User: My target is hemerythrin from Massilia, possibly one domain of it: MQSLTADEAAHALGTALRHTHTQLCRQIDALAAQPEASFAAGWTDLVAGTETAFRDEERVMEEVRYAGLAEHRAENACILSALHHVSPRVDDGDHGIGREVLSALAAIISSHRCGVRIRPLAAVQLRGYQPPLCG
My starting nanobody is: QVQLVETGGGLVQPGGSLRLSCTASGFNFSNAVLTWYRQAPGKQRELVAVIFIIIDYTNYTDSVRGRFTISRDNTKNMVYLQMNSLKPEDTAVYYCNVFGGDSWGQGTQVTVSS

Predicted complex (target, then binder):
């Protein structure tokens, strides 16, 4: 097994973050476009997809010994906890709250787009979204 | 532009309490996801507490759960951190921010020392 150089590790991390961003943005946009009748089922799929994406992303961060891994895991855990907190409300038909949280998630996920400056884009969650949530 | 101003820090003995305040402007407060972070000297900044305003949902890092409480006042655009049962390891500069934001205020120093 060959060790990674600093440049190779940075590239692998950037690739993982871009993959997470692309994958979750597709799922978020798909859910945002669903009619009310299928929203709750789509929400369940989104939560599962988010868990998988974060797990895969964190695995790469472990492999490259990313110094910010602990903070990144804490932020991912908070996101997942919020999604799980909302799930019963969505299951009970409160799709409006689900859509508000979905918009917040889109803004947060955008902060993972470019690697080393993970947080600068999180502030965009404070602007209205148009037209797809992830842009 | 987003502005967050932290106040309420100070020197306190172990077991004591402090209440931090964060005045927020430049964004839609009622839809915001707001956080408290802290940074001890020589350490990376760490997440302490988060509040999703619209759903009234809060969460905490394990080391402060049960001791710290994040809350808000929507009429004043303020977020608070009530810190009870303080320990020396809670010593840090505390920052309020939007979740994942890159724009940091001055922070407020909390020192827990016997």
């Amino acid at each position: 097994m060959q060790s990674l150089t600093a440049d190779e590790a940075a590239h692998a991390l950037g690739t993982a973050l871009r993959h997470t961003h692309t994958q979750l943005c597709r799922q978020i946009d798909a859910l945002a476009a669903q009619p009310e009748a299928s929203f709750a089922a789509g929400w369940t799929d989104l939560v599962a997809g988010t868990e998988t994406a974060f797990r895969d992303e964190e695995r790469v961060m472990e492999e490259v010994r990313y110094a910010g891994l602990a903070e990144h895991r804490a932020e991912n855990a908070c996101i997942l906890s919020a999604l799980h907190h909302v799930s019963p409300r969505v299951d009970d038909g409160d799709h409006g709250i689900g859509r508000e949280v979905l918009s917040a998630l889109a803004a947060i996920i955008s902060s993972h787009r470019c690697g080393v400056r993970i947080r600068p884009l999180a502030a965009v969650q404070l602007r209205g979204y148009q037209p797809p949530l992830c842009g | 532009q987003v502005q967050l101003v932290e106040t309420g820090g100070g020197l306190v003995q172990p077991g004591g309490s402090l209440r931090l305040s964060c005045t927020a402007s430049g964004f839609n407060f009622s839809n915001a996801v707001l956080t408290w972070y802290r940074q001890a000297p020589g350490k990376q900044r760490e997440l302490v507490a988060v509040i999703f305003i619209i759903i009234d949902y809060t969460n905490y890092t394990d080391s402060v759960r049960g001791r710290f409480t994040i809350s808000r006042d929507n009429t004043k655009n303020m977020v608070y951190l009530q810190m009870n049962s303080l320990k020396p390891e809670d010593t840090a500069v505390y920052y309020c921010n939007v979740f994942g934001g890159d724009s940091w205020g001055q922070g407020t120093q909390v020192t827990v020392s016997s």
How does it sit?

Model: Every structure and outcome here is a prediction, with no binding measurements behind it. Numbering is sequential, not an antibody scheme.

The binder lies against the target's helices. Its CDR2 covers target Cys78, Ser81, Ala82, His85, Ile97 and Val101, while its Tyr37 and Phe99 meet target Glu75. This design is our first reference.

User: What about arginine in place of the binder's Asn31, leucine in place of Ile54 and phenylalanine in place of Tyr57?

Model: Asn31 (CDR1) and Ile54 (CDR2) graze target Glu100; Tyr57 (CDR2) covers target Ser81, Ala82 and His85. The prediction is about level, so the reference stays. The pose shifts, Leu54 rests against Glu100, Phe57 keeps the ring's contacts, and Arg31 finds no lasting partner.

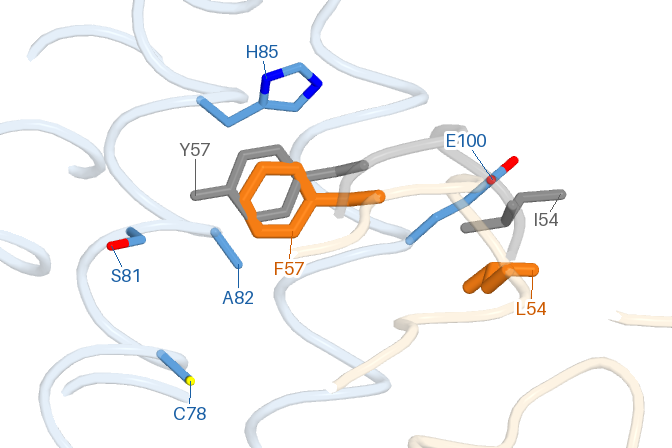
Phenylalanine in place of Tyr57 and leucine in place of Ile54 (old gray, new orange), with target Ser81, His85 and Glu100 (blue). Dashes in these pictures mark polar contacts in a single prediction; the text follows the consensus of the predictions, so the two can differ.

User: Arginine in place of Val50, serine in place of Phe52 and threonine in place of Val98?

Model: In CDR2, Val50 touches target Cys78 and Phe52 target Ala82; Val98 in CDR3 has no stable contact. The predicted effect is strongly negative. No reliable pose emerges, perhaps because polar groups replace hydrophobic ones at the interface's center.

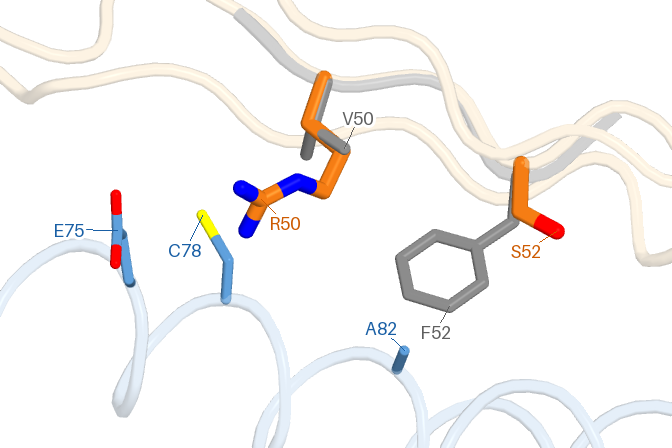
Serine in place of Phe52 and arginine in place of Val50, overlaid on the reference pose by target Cys78 and Ala82.

User: Tyrosine in place of Phe99, histidine in place of Gly100 and valine in place of Asp102?

Model: In CDR3, Phe99 contacts target Glu75, Cys78, Ile79 and Ile108, Gly100 brushes target Arg119, and Asp102 salt-bridges target Arg117. This design comes out behind in the prediction. Tyr99 hydrogen-bonds to the target's Asn76 and Glu75 backbone, and His100 to its Glu75 and His112. These bonds may not repay burying a hydroxyl and losing the salt bridge.

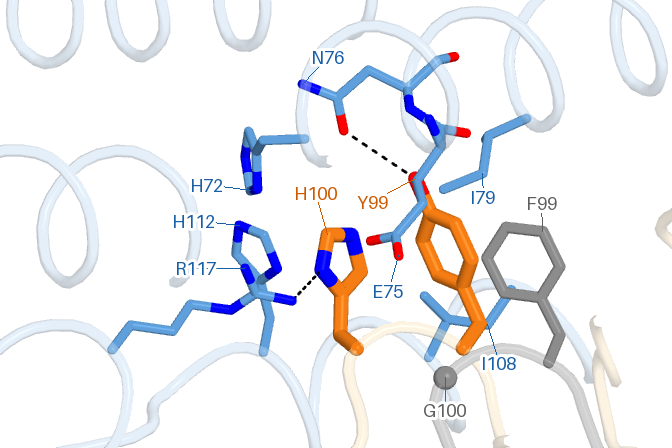
Tyrosine in place of Phe99 and histidine in place of Gly100, with target Glu75, Asn76 and His112.

User: Threonine in place of Asn31, valine in place of Ile54 and arginine in place of Gly100?

Model: The old residues only skim target Glu100 and Arg119. The predicted effect is large and positive, making this the reference. Arg100 salt-bridges target Glu75, hydrogen-bonds to His72 and Asn76, and lies against His112. Val54 meets target Glu100, and Thr31 grazes target Ser103 and Ala104. Arginine filling that polar site plausibly helps, though the substitutions are not separated.

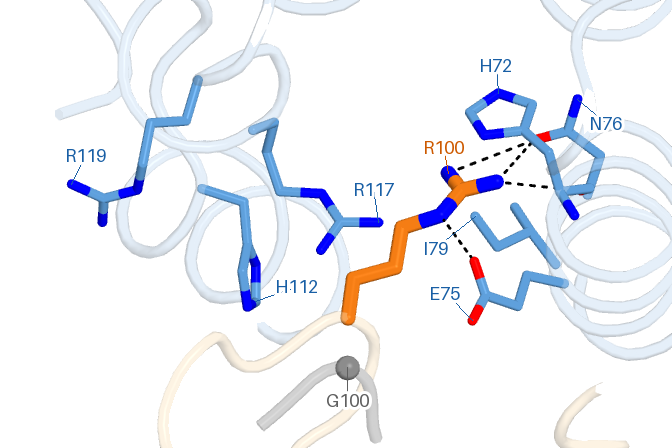
Arginine in place of Gly100, with target His72, Glu75 and Asn76.

User: Methionine in place of Phe99?

Model: Phe99 now touches target Glu75, Ile79 and Ile108. Methionine comes out ahead in the prediction and joins the reference. It keeps those partners, while binder Phe52 gains target Cys78 and Ile79, and binder Leu47 regains target Ala74. A flexible chain may let the surfaces settle together.

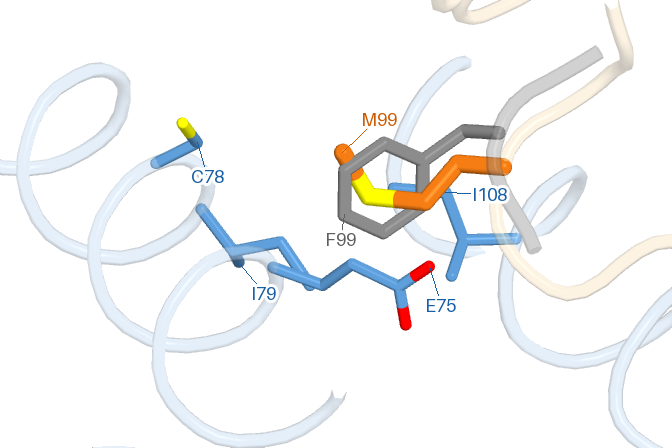
Methionine in place of Phe99, with target Glu75, Ile79 and Ile108.

User: Phenylalanine in place of Tyr57, alone?

Model: Tyr57 still covers target Ser81, Ala82 and His85. The predicted effect is neutral, and tyrosine stays. Phenylalanine makes the same contacts, suggesting the hydroxyl is dispensable.

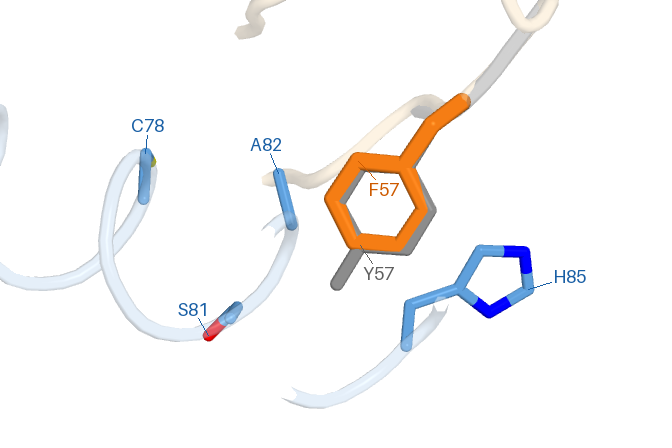
Phenylalanine in place of Tyr57, with target Ser81, Ala82 and His85.

User: Lysine in place of Arg100?

Model: Arg100 engages target His72, Glu75, Asn76, Ile108 and His112. The designs come out about even, so arginine remains. Lysine loses the histidines but keeps the Glu75 salt bridge and Asn76 hydrogen bond, which probably matter more.

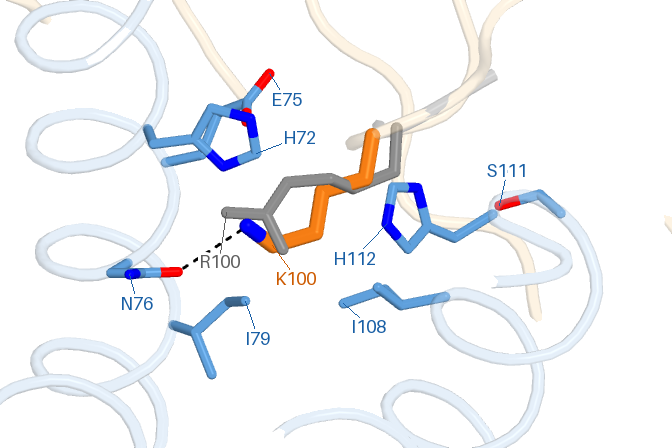
Lysine in place of Arg100, with target Glu75 and Asn76.

User: Leucine in place of Val33, tyrosine in place of Val54 and methionine in place of Asp102?

Model: Val33 (CDR1) touches target Ile108, Val54 meets target Glu100, and Asp102 now just brushes target Val116. The predicted effect is negative. Leu33 keeps Ile108, Tyr54 makes only glancing contact, and Met102 has no steady partner. Added bulk may explain a shifted pose, in which binder Phe52 leaves target Cys78, Ile79 and Ala82 for Val101.

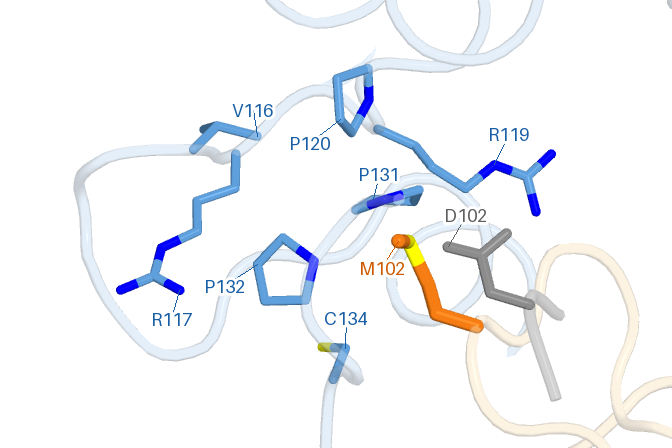
Methionine in place of Asp102, with target Val116 and Arg117.

User: Phenylalanine in place of Tyr57, leucine in place of Met99 and glycine in place of Arg100?

Model: Tyr57 lies by target His85, while Met99 and Arg100 share target Glu75 and Ile108. In the prediction, this design falls behind. Phe57 holds its contacts, but Leu99 misses Ile108 and Gly100 gives up the salt bridge and hydrogen bonds. Either loss could be responsible.

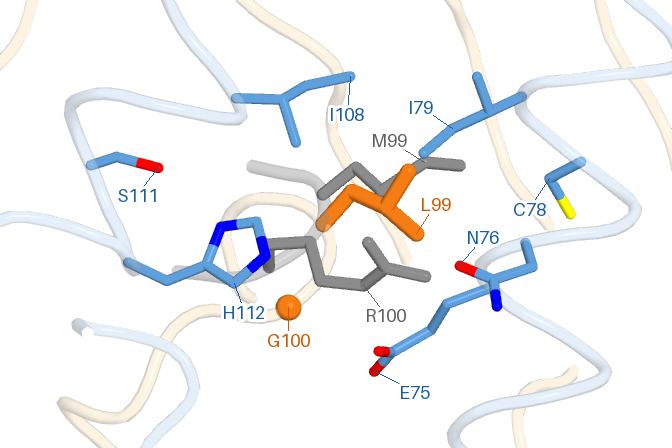
Glycine in place of Arg100 and leucine in place of Met99, with target Glu75 and Ile108.

User: Serine in place of Val54?

Model: Val54 rests against target Glu100. The prediction hardly moves, and valine stays. Serine touches the same residue, so hydrophobicity seems unnecessary here.

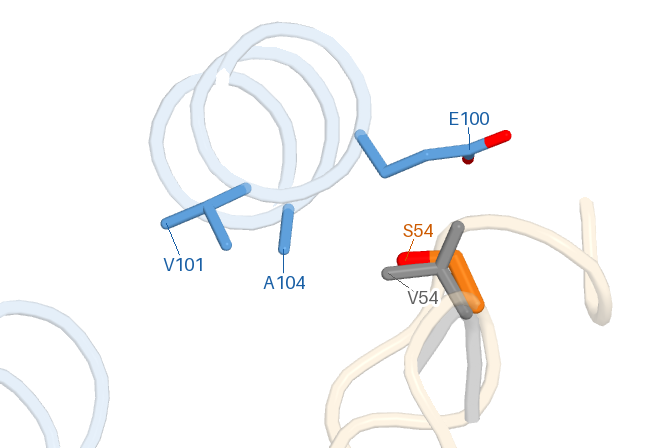
Serine in place of Val54, with target Glu100.

User: Valine in place of Phe52, histidine in place of Asn59 and glutamate in place of Asp102?

Model: Phe52 spans target Cys78, Ile79, Ala82 and Ala104; Asn59 (CDR2) touches Cys78, and Asp102 grazes target Val116. Here the predicted effect is negative. Val52 scarcely reaches the alanines, His59 keeps Cys78, and Glu102 has no lasting contact. Losing the large ring over this hydrophobic patch is the likeliest cause.

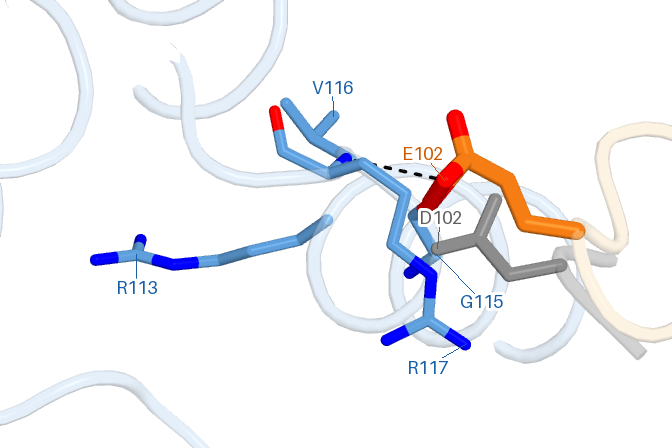
Glutamate in place of Asp102, with target Val116 and Arg117.

User: Isoleucine in place of Val54?

Model: Valine's partner is target Glu100. Restoring the starting residue is neutral in the prediction, leaving the reference unchanged. Isoleucine also meets Glu100, so valine probably contributes little to the earlier gain.

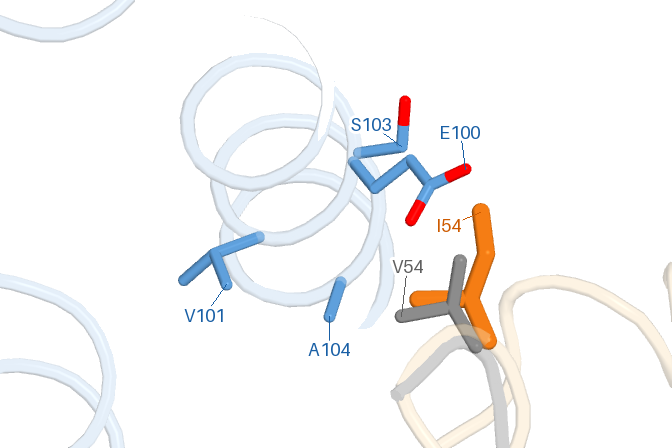
Isoleucine in place of Val54, with target Glu100 and Val101.

User: Tyrosine in place of Val54, phenylalanine in place of Tyr57 and leucine in place of Arg100?

Model: The old residues meet the target around Glu100, His85 and Glu75, respectively. This design comes out far behind in the prediction. Tyr54 and Phe57 keep their partners. Leu100 still touches target Glu75, Ile108 and His112 but forms no polar bonds, suggesting that filling the space is not enough, although Tyr54 may share the blame.

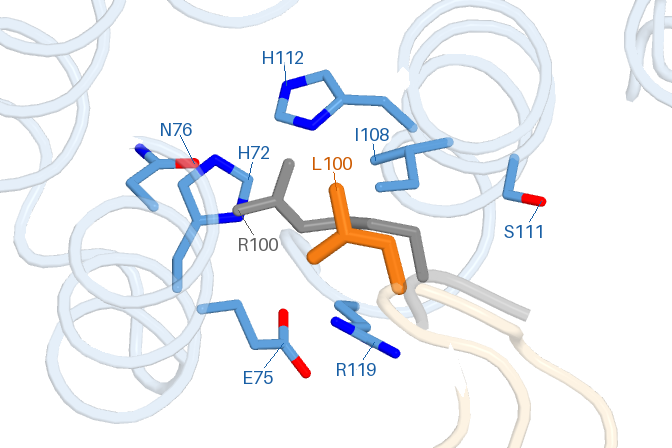
Leucine in place of Arg100, with target Glu75, Asn76 and His112.

User: Isoleucine in place of Thr31?

Model: Thr31 skims target Ser103, Ala104 and Ala107. The predicted result is roughly a tie, so threonine stays. Isoleucine settles against Ser103, apparently too peripheral a contact to matter.

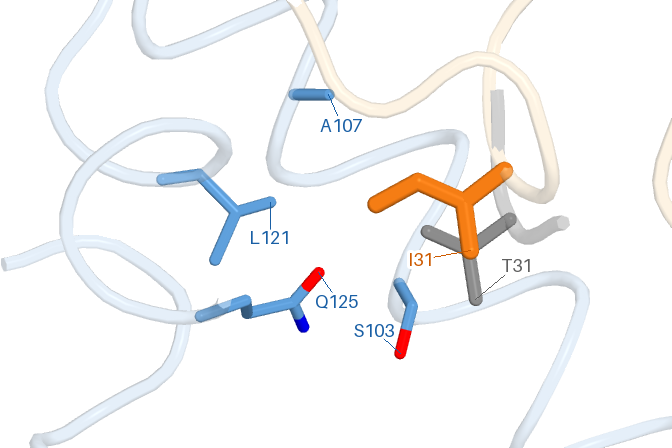
Isoleucine in place of Thr31, with target Ser103 and Ala107.

User: Tryptophan in place of Asn59?

Model: Asn59 sits against target Cys78. The predicted effect is negligible, and the reference stands. Trp59 keeps Cys78 and binder Met99 gains it, while binder Leu47 loses it and binder Phe52 loses target Ile79. These changes may cancel.

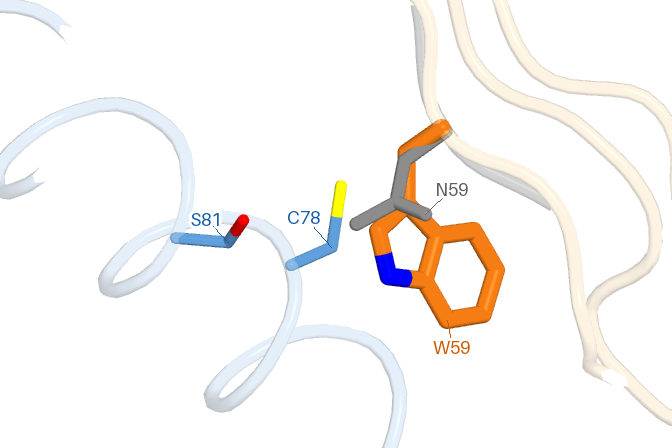
Tryptophan in place of Asn59, with target Cys78 and Ser81.

User: Which design is best overall, and what does this target want?

Model: Far ahead of the start in the prediction is the binder carrying Thr31, Val54, Met99 and Arg100: QVQLVETGGGLVQPGGSLRLSCTASGFNFSTAVLTWYRQAPGKQRELVAVIFIVIDYTNYTDSVRGRFTISRDNTKNMVYLQMNSLKPEDTAVYYCNVMRGDSWGQGTQVTVSS

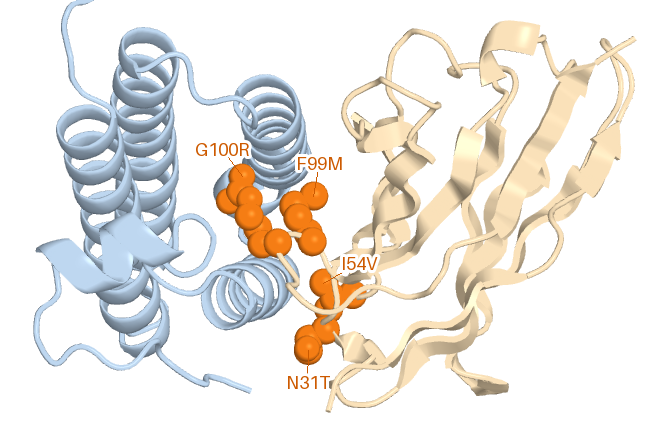
The final complex, target pale blue and binder pale orange, with side chains that differ from the start as orange spheres.

The predictions favor a long, positive side chain at binder position 100, arginine or lysine, reaching target Glu75 and Asn76. At 99 they prefer flexible methionine to phenylalanine against target Ile79 and Ile108. They also favor keeping binder Val50 and Phe52 over the target's Cys78 and Ala82 patch, with either tyrosine or phenylalanine at 57. Framework residues Tyr37 and Arg45 add polar bonds to target Glu75 and Glu71.

Binder positions 31, 54 and 59 tolerate the single substitutions tried. Judging from combined substitutions, avoid an uncharged residue at 100, a small one at 52, a charge at 50, and added bulk at 33 and 54 together.